# Reading a Helical Face: An Antibody Fv on an HPt Domain

The surface this binder covers is built mostly from helices, with loop residues at its edges. It mixes acidic side chains, a few basic ones and greasy patches. It belongs to an HPt domain-containing protein from *Citrobacter koseri*, and the stretch used here may be one domain of it. HPt domains commonly relay phosphoryl groups in bacterial signalling. Every structure and every binding outcome below is computed; none is measured.

The target sequence: MRVAGELAGVITLPATYFHFRYTGASRCVQGEFIGKLKLRLEQRDRDKVGRMAHRINGGARMMNYTPLKETCEALEVACNNEQDWETIEQLVKCVLEDMVRFNKWLAEKS

The binder is an antibody Fv, with a heavy-chain variable domain (HC) and a light-chain variable domain (LC). Its starting sequences: VH: QVQLVESGAEVKKPGSSVKVSCKASGGSIRNLAISWVRQAPGQGPEWMGGIIPKHDYIKYAPKFQGRVTITADDFAGTVYMELSSLRSEDTAMYYCAKLKSVGVGHYFDVWGKGTTVTVSS VL: QSVLTQPPSVSAAPGQKVTISCSGSSSQIEIFSLSWYQQLPGTAPKLLIYDNNKRPSGIPDRFSGSKSGTSATLGITGLQTGDEADYYCGTLDYIGSRQFVFGGGTKLTVL

Structure prediction before any mutation:
Amino acid sequence: MRVAGELAGVITLPATYFHFRYTGASRCVQGEFIGKLKLRLEQRDRDKVGRMAHRINGGARMMNYTPLKETCEALEVACNNEQDWETIEQLVKCVLEDMVRFNKWLAEKS
Amino acid sequence: QVQLVESGAEVKKPGSSVKVSCKASGGSIRNLAISWVRQAPGQGPEWMGGIIPKHDYIKYAPKFQGRVTITADDFAGTVYMELSSLRSEDTAMYYCAKLKSVGVGHYFDVWGKGTTVTVSS
Amino acid sequence: QSVLTQPPSVSAAPGQKVTISCSGSSSQIEIFSLSWYQQLPGTAPKLLIYDNNKRPSGIPDRFSGSKSGTSATLGITGLQTGDEADYYCGTLDYIGSRQFVFGGGTKLTVL
């Protein structure tokens, strides 16, 4: 069962329609997460940055996209270890880069 | 357990390109993370870049960005590394190696035997 | 140039113990686990220690690893002449970009 049908529950959509809608919704969620991660970094809030990394990792795990999973895990560990902000900024940059790659990969998956 | 074998040694002139292959046996390369690591004589290993074929995910070390291209042919079970604009300091042993990753643990558990690229005029 | 710092050489007599150090940064060794590689003359590197202190199958327990802060140590006890090799540490690094980095290496001589 693919991720979909929440809106209607009883409405069956064609596989291509379902895949396109899921892929589009995933990219919209990733865009929101990019903005939130940047904001939380600007606020210098390690706990919120780490929690955002955890949420982004949820999407990467769902699609089994290993590069983003690993980068998100590194960022979460760095936040939990209270690493300096230069280190956390570099890891956030890497998460953002891998999110862009993930979005491109999702768009080409079909 | 997968095994990795690089293509044969090459002698090249400065300014040319070399393309080295790494063939995997004992499994598909699709789910593997394969890196290229070089080692100049008397020096330590140097990571050049890596690929995860199933994700179309490729990363290059900053030193080699713009000169190195890593590709994969899933059907042939082969990963390639092409290094352009060769210079004498590119003379080295070139290895392919499998990167294993678990959480924040990343290490090379399988190495090819290596292949020599010699750049001389 | 290496991002991880190792002494260029160490030596000891057969049967003795030697340690090899590896120093990095907090963005490296404190976040990512460290691995050690043995390179016998004329051969490819071989994984010796992974996840800071774990041994792959076939590596004897006289090889050990530890990590504290930004430093790691490879310990070798009961030295044998067959242990003469170059030893490298390695880990991930995210400075500039995601990349794997090795130490410059330590040549072990068994006298």
């Amino acid at each position: 069962m693919r991720v979909a049908g929440e809106l209607a529950g009883v409405i069956t959509l064609p596989a291509t329609y379902f895949h396109f809608r899921y892929t589009g919704a995933s990219r919209c969620v990733q865009g929101e997460f990019i903005g939130k991660l940047k904001l939380r970094l600007e606020q210098r809030d390690r706990d919120k940055v780490g929690r955002m990394a955890h949420r982004i990792n949820g999407g990467a795990r769902m699609m089994n996209y290993t590069p983003l999973k690993e980068t998100c895990e590194a960022l979460e560990v760095a936040c939990n270890n209270e690493q300096d902000w230069e280190t956390i900024e570099q890891l956030v940059k890497c998460v953002l880069e891998d999110m862009v790659r993930f979005n491109k990969w999702l768009a080409e998956k079909s | 357990q997968v095994q990795l074998v690089e293509s044969g040694a090459e002698v090249k002139k400065p300014g040319s390109s070399v393309k080295v292959s790494c063939k995997a046996s004992g499994g598909s390369i699709r789910n593997l993370a394969i890196s290229w690591v070089r080692q100049a004589p008397g020096q330590g290993p140097e990571w050049m870049g890596g690929i995860i074929p199933k994700h179309d995910y490729i990363k290059y070390a900053p030193k080699f960005q713009g000169r190195v291209t890593i590709t994969a042919d899933d059907f042939a079970g082969t990963v390639y590394m092409e290094l352009s604009s060769l210079r004498s300091e590119d003379t080295a042993m070139y290895y392919c190696a499998k990167l294993k990753s678990v959480g924040v643990g990343h290490y090379f558990d399988v190495w090819g035997k290596g292949t020599t690229v010699t750049v001389s005029s | 140039q290496s991002v991880l710092t190792q002494p260029p050489s160490v030596s000891a007599a057969p049967g003795q113990k030697v340690t090899i150090s590896c120093s990095g940064s907090s963005s490296q060794i404190e976040i990512f686990s460290l691995s050690w590689y043995q390179q016998l003359p004329g051969t490819a590197p071989k994984l010796l220690i992974y996840d800071n202190n774990k041994r792959p199958s076939g590596i004897p327990d006289r090889f050990s690893g530890s990590k504290s802060g930004t430093s790691a140590t490879l310990g070798i006890t009961g030295l044998q002449t067959g242990d003469e090799a170059d030893y490298y540490c390695g880990t991930l690094d995210y400075i500039g970009s995601r990349q794997f980095v090795f130490g410059g290496g330590t040549k072990l001589t068994v006298l």

Numbering simply counts along each chain as shown, so it is not a standard antibody scheme. In the starting model, HC covers the target's Asn64 to Glu70 and reaches Val77, Asp98, Arg101 and Trp105. LC lies over Thr71, Ala74, Ala78, Gln83 and the stretch from Gln90 to Cys94. Each candidate below is compared with the best design so far, the parent.

## HC Tyr57 and the target's Pro67, Asp98 and Arg101

Good or bad for binding: HC Y57A together with LC R98K? Bad, and by a wide margin, in the prediction. The parent stays. In CDR-H2, HC Tyr57 lies against target Pro67, Asp98 and Arg101 and hydrogen-bonds to Asp98. In CDR-L3, LC Arg98 forms a salt bridge with target Glu70. The model finds no dependable placement for the changed complex, so there are no new contacts to read. Alanine has neither ring nor hydroxyl, which may matter, while lysine at least keeps the positive charge. The pair cannot be separated here.

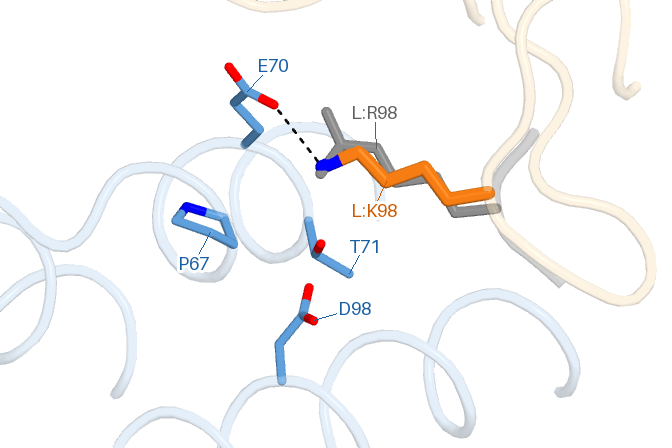
LC R98K, old side chain in gray and new one in orange, with target residues Pro67, Glu70, Thr71 and Asp98 in blue. These views use one predicted model apiece and draw its polar contacts as dashes; the discussion ignores those that don't recur across predictions.

If HC D56P and HC Y57L were made, would binding to the target suffer? Yes, the model expects it to suffer badly, and the parent is kept. HC Asp56 sits near target Glu108, two negative charges side by side, so removing the acid might look attractive. But the neighbouring substitution swaps Tyr57 for leucine, which is greasy but cannot hydrogen-bond to Asp98. Once more the predicted pose is too uncertain to interpret, and which substitution does the harm stays open.

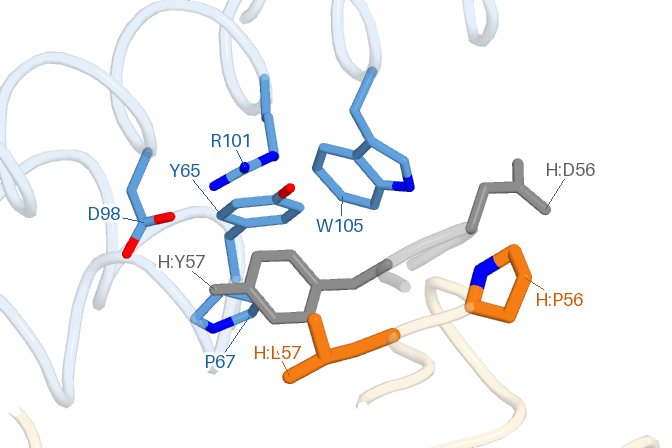
HC Y57L and D56P beside target residues Tyr65, Pro67, Asp98, Arg101 and Trp105.

Judge the variant carrying HC Y57T and LC F32Y: does binding to the target drop? Yes, it is predicted to drop a long way, so the parent remains. Threonine keeps a hydroxyl at HC 57 but loses the aromatic ring. LC Phe32, in CDR-L1, packs on target Ala74, and tyrosine adds a polar group to that ring. The model cannot place this complex reliably either. A plausible inference is that a hydroxyl alone does not replace tyrosine, though the LC change may share the blame.

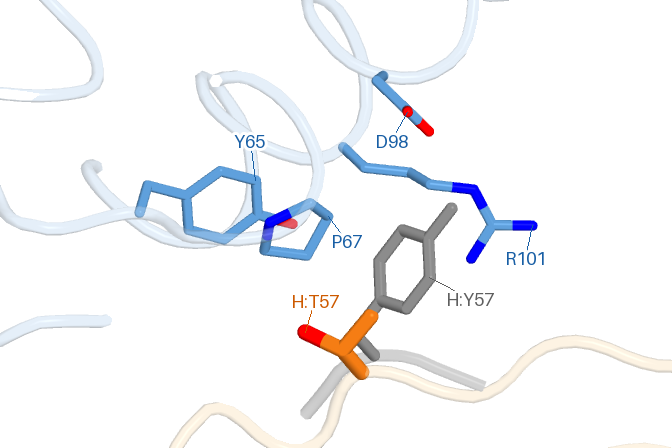
HC Y57T laid onto the earlier design's pose, with target residues Tyr65, Pro67, Asp98 and Arg101.

Would the binder bind better or worse after HC Y57W, made alone? Worse, apparently, according to the prediction, and the parent holds its place. This time the contacts are readable. Tryptophan still packs on target Pro67 and still hydrogen-bonds to Asp98, but the packing on Asp98 and Arg101 is gone. So an aromatic ring is not enough by itself; the bulkier one probably fits this spot less well.

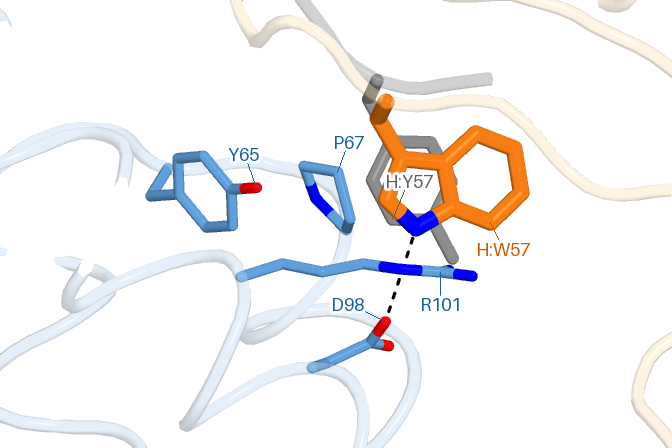
HC Y57W near target residues Tyr65, Pro67, Asp98 and Arg101.

## From CDR-L3 across to CDR-H2 and CDR-H3

Is the pair LC L92R and LC Y94F expected to be affinity-enhancing or affinity-reducing? Expected to be enhancing, and this candidate becomes the new parent. LC Tyr94 packs on target Thr71, Leu91 and Cys94; phenylalanine packs on Glu70, Thr71, Ala74 and Leu91. Position 92 has no lasting target contact before or after. Elsewhere, HC Ile52 gains Thr66, HC His55 gains Trp105 and HC Val104 gains Glu73, while HC Tyr57 lets go of Asp98 and LC Arg98 loses its salt bridge with Glu70. Losing the hydroxyl may suit the greasy Ala74 and Leu91, but the two substitutions arrive together and the credit cannot be divided.

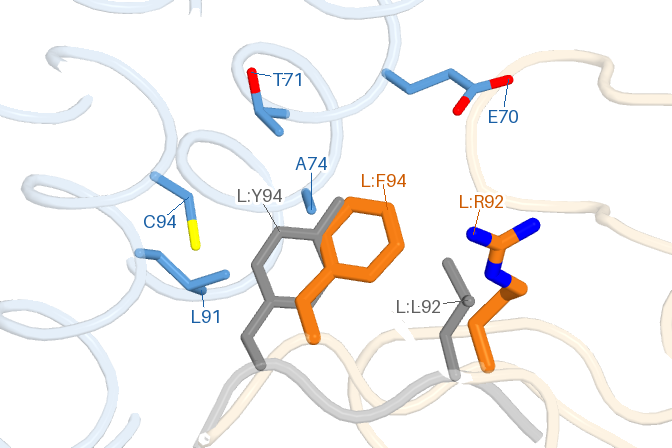
LC Y94F and L92R with target residues Glu70, Thr71, Ala74, Leu91 and Cys94.

Good or bad for binding: HC K54I with LC S26T? Neither good nor bad, the model predicts, and the parent is retained. HC Lys54 only grazes target Asn64, Thr66 and Trp105. Isoleucine there shows a hydrogen bond to Trp105, but through its backbone, which says little about the side chain. LC Ser26 and its threonine replacement both make only light contact around Gln83. With so little resting on either side chain, a level result is unsurprising.

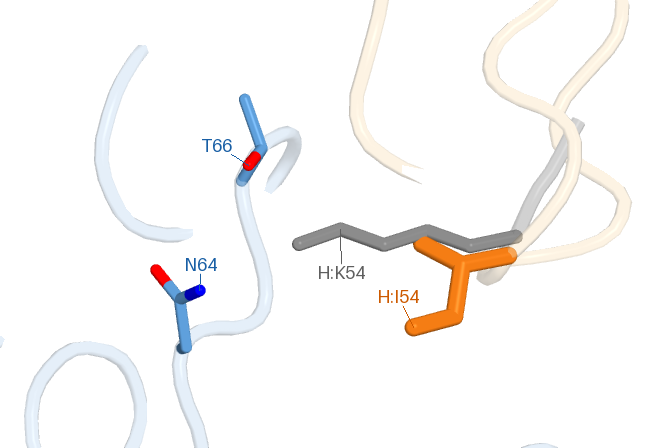
HC K54I beside target residues Asn64 and Thr66.

If HC S101K and LC I95S were made, would binding suffer? Yes, it is predicted to suffer, and the parent stays. In CDR-H3, HC Ser101 hydrogen-bonds to target Glu70; lysine packs on Glu70 and forms a salt bridge with Glu73. In CDR-L3, LC Ile95 packs on Thr87, Gln90 and Leu91, whereas serine merely brushes Gln90. HC Tyr57 even recovers its hydrogen bond to Asp98. The new charge pairing evidently does not make up the difference, and the lost greasy packing may be part of the reason, though the two changes are not separated.

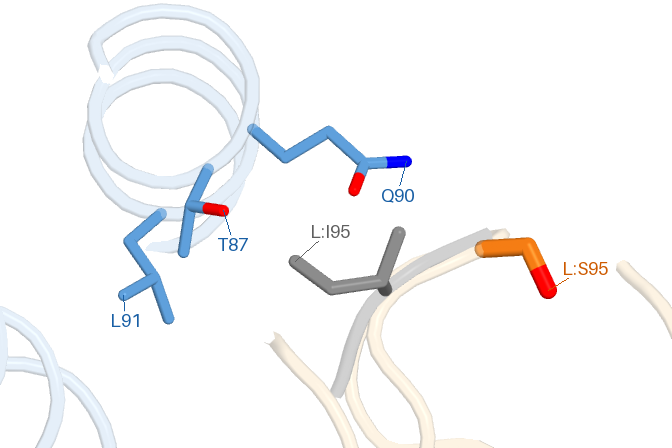
LC I95S with target residues Thr87, Gln90 and Leu91.

## HC position 55 over the target's Asn64 to Pro67

Judge the HC H55N variant: does binding to the target drop? No, it climbs in the prediction, and asparagine is carried forward in the new parent. In CDR-H2, His55 hydrogen-bonds to the target's backbone at Asn64 and Thr66 and packs on Tyr65, Thr66, Pro67 and Trp105. Asparagine keeps both hydrogen bonds and the packing on Tyr65 and Pro67, but gives up Thr66 and Trp105. The contact list gets shorter, so it does not explain the gain. Perhaps a smaller polar side chain simply fits better.

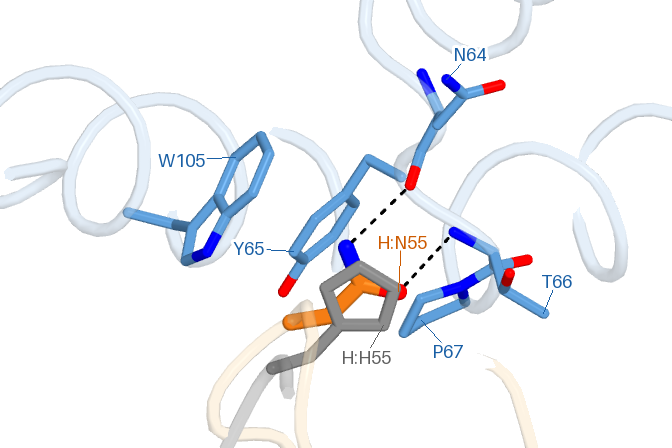
HC H55N over target residues Asn64, Tyr65, Thr66, Pro67 and Trp105.

Would the binder bind better or worse after HC N55T? Worse, the model says, so Asn55 remains in the parent. Threonine is also small and polar, and it still packs on target Tyr65 and Pro67. What disappears is the hydrogen bonding to the backbone of Asn64 and Thr66, and that loss is the likeliest reason.

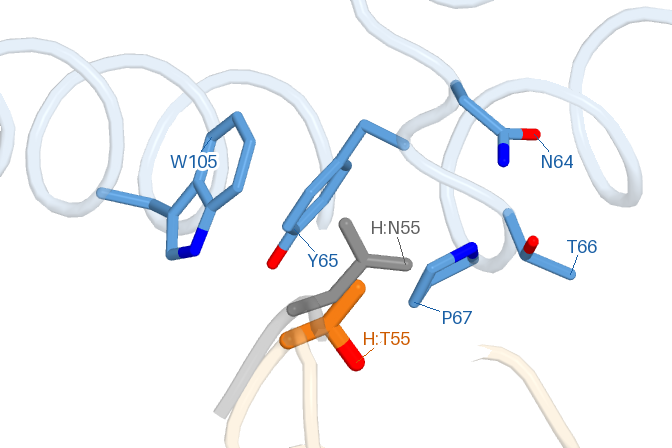
HC N55T with target residues Asn64, Tyr65, Thr66, Pro67 and Trp105.

Is HC N55V expected to be affinity-enhancing or affinity-reducing? Expected to be reducing, and the parent is unchanged. Valine packs on target Tyr65 and Pro67 and adds Trp105, yet its side chain cannot hydrogen-bond at all, so the links to the backbone of Asn64 and Thr66 vanish. The neighbouring backbone hydrogen bond from HC Lys54 to Trp105 goes too. Extra greasy contact seems a poor trade for lost polar pairing here.

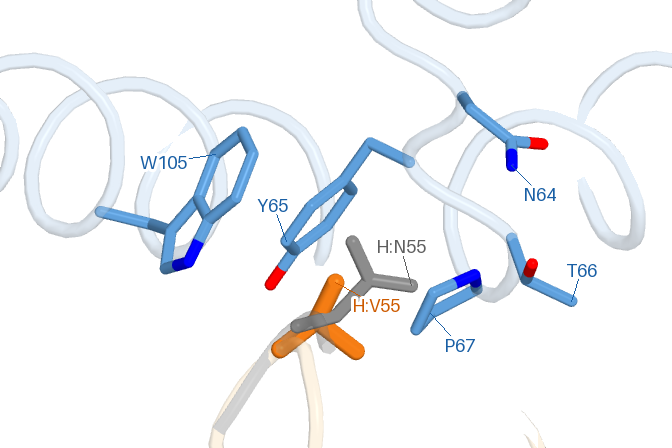
HC N55V with target residues Asn64, Tyr65, Thr66, Pro67 and Trp105.

## CDR-H3 beside the target's Glu70 and Glu73

Good or bad for binding: HC G103M? Bad, by the model's estimate, and the parent stands. Glycine has no side chain, and at position 103 it comes only lightly near target Glu73. Methionine, long and greasy, does no more there. Nearby, HC Val104 gains packing on Ala74 and HC His106 a hydrogen bond to Glu70, while LC Phe94 loses Thr71. These contacts do not clearly account for the drop; added bulk with no partner of its own is one possible cause.

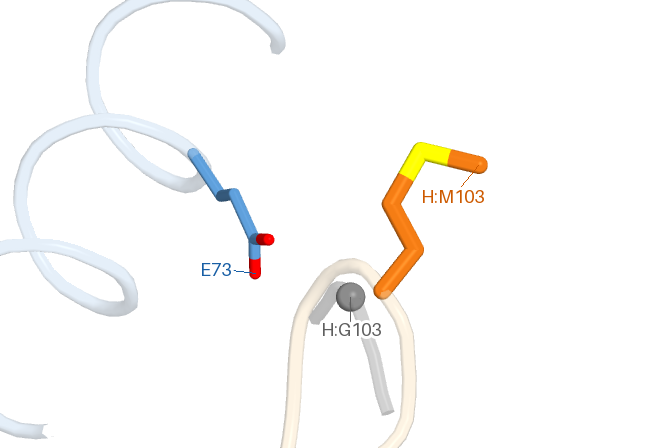
HC G103M beside target residue Glu73.

If HC S101R were made on its own, would binding to the target suffer? Yes, it is predicted to suffer, and Ser101 is kept. Arginine replaces serine's hydrogen bond to target Glu70 with packing and a salt bridge to that same residue, which sounds like an upgrade. Meanwhile HC Ile52 loses its packing on Thr66. The lesson is that opposite charges do not guarantee a gain; arginine's size may cost more than its charge returns.

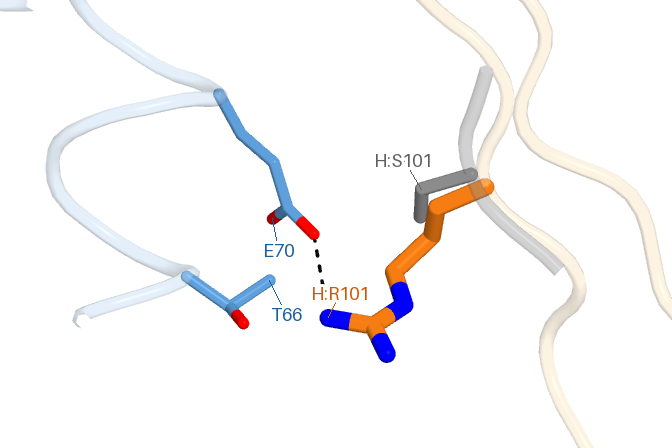
HC S101R with target residues Thr66 and Glu70.

## The light-chain side, with a return to HC 55

Judge the LC I95L variant: does binding to the target drop? No, the prediction holds steady, and the parent keeps isoleucine. Leucine packs on target Gln90 and Leu91 just as isoleucine does, and adds Thr87. The two side chains are alike in size and greasiness, so a near tie makes sense.

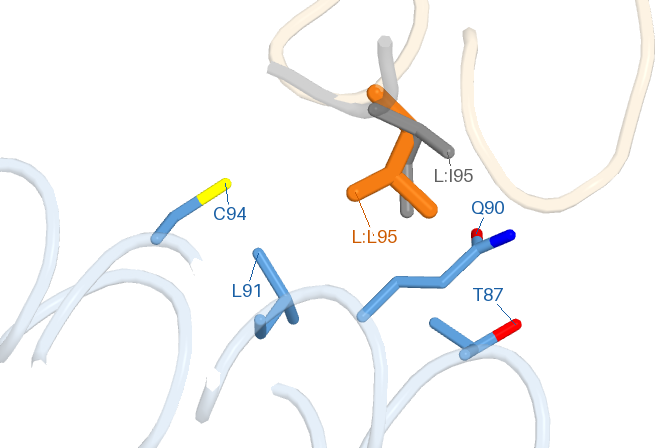
LC I95L with target residues Thr87, Gln90, Leu91 and Cys94.

Would the binder bind better or worse after HC N55Y combined with LC F32L? Worse, as modelled, and the parent is not replaced. Tyrosine keeps the hydrogen bonds to the backbone of target Asn64 and Thr66 and packs more widely, reaching Trp105. LC Leu32 still packs on Ala74. However, HC Ile52 loses Thr66, HC Val104 loses Val77 and LC Arg98 loses Cys94. A bulky residue at 55 may disturb its surroundings, but the loss of the LC ring could contribute as well.

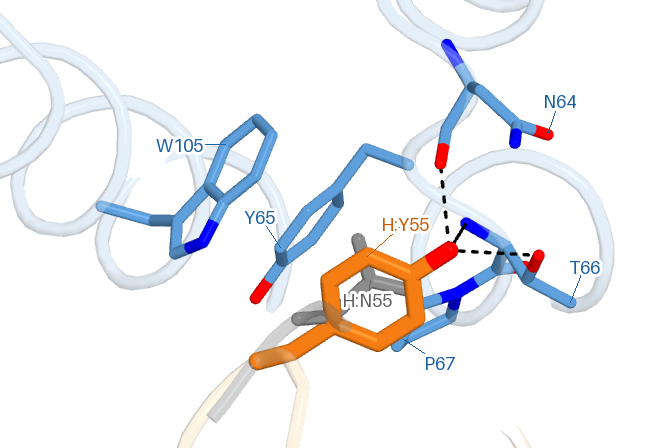
HC N55Y over target residues Asn64, Tyr65, Thr66, Pro67 and Trp105.

Is LC E30G expected to be affinity-enhancing or affinity-reducing? Expected to be enhancing, and glycine enters the new parent. In CDR-L1, LC Glu30 hydrogen-bonds to target Gln83. Glycine has no side chain to do so, but its backbone hydrogen-bonds to Asn81, and the backbone of LC Ser26 now pairs with Gln83. HC Val104 also packs on Glu73. The glutamate's contact is apparently replaceable, with backbone groups covering this edge.

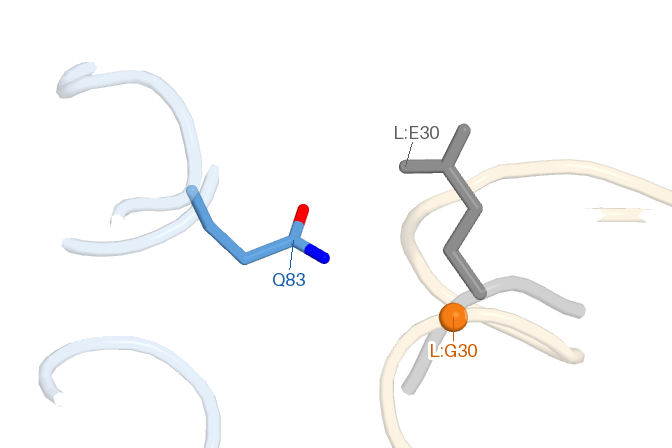
LC E30G beside target residue Gln83.

Good or bad for binding: LC I95M? Neither, on the model's reckoning, so isoleucine stays in the parent. Methionine packs on target Glu86, Thr87 and Gln90 but leaves Leu91. LC Arg98 gains packing on Thr71 and a hydrogen bond to the backbone of Cys94. One greasy side chain stands in for another, and the shifts seem to balance.

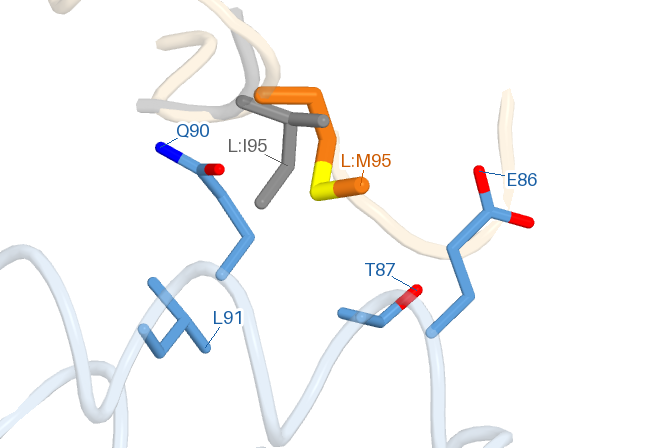
LC I95M with target residues Glu86, Thr87, Gln90 and Leu91.

The overall best is therefore the parent carrying HC H55N with LC E30G, L92R and Y94F, predicted to bind far better than the starting design. In its final model, LC Arg92 forms a salt bridge with target Glu70, and LC Arg98 forms one with Asp98.

The final sequences: VH: QVQLVESGAEVKKPGSSVKVSCKASGGSIRNLAISWVRQAPGQGPEWMGGIIPKNDYIKYAPKFQGRVTITADDFAGTVYMELSSLRSEDTAMYYCAKLKSVGVGHYFDVWGKGTTVTVSS VL: QSVLTQPPSVSAAPGQKVTISCSGSSSQIGIFSLSWYQQLPGTAPKLLIYDNNKRPSGIPDRFSGSKSGTSATLGITGLQTGDEADYYCGTRDFIGSRQFVFGGGTKLTVL

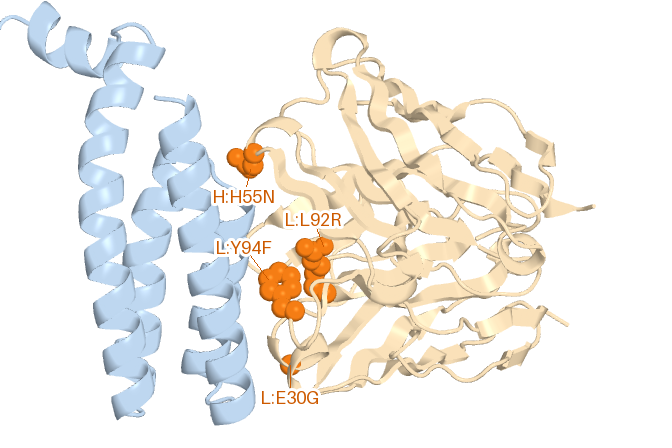
The whole final complex, target in pale blue and binder in pale orange, with side chains that differ from the start as orange spheres.

## What this target wants from a binder

At HC 57, the predictions favor tyrosine over target Pro67 and Arg101. Tryptophan alone does worse, and alanine, leucine and threonine do far worse, though each of those three comes with a second change. The hydrogen bond to Asp98 looks less decisive, since the design improves even as it disappears.

At HC 55, they favor a compact side chain that hydrogen-bonds to the backbone of Asn64 and Thr66. Asparagine does this best; threonine and valine lose the bonds, and tyrosine keeps them yet fares worse in company with LC F32L. In CDR-H3, serine at 101 and glycine at 103 are preferred. Avoid assuming that a long basic residue near Glu70 and Glu73 must help: arginine at 101 does not, nor does lysine when paired with LC I95S.

On the light chain, position 95 wants a greasy side chain against Gln90 and its neighbours; isoleucine, leucine and methionine are nearly interchangeable, while serine appears only in a losing pair. Phenylalanine at 94 and arginine at 92 are favored together, with their shares unknown. Glycine at 30 is favored over glutamate. Above all, the predictions favor fit over a longer list of contacts.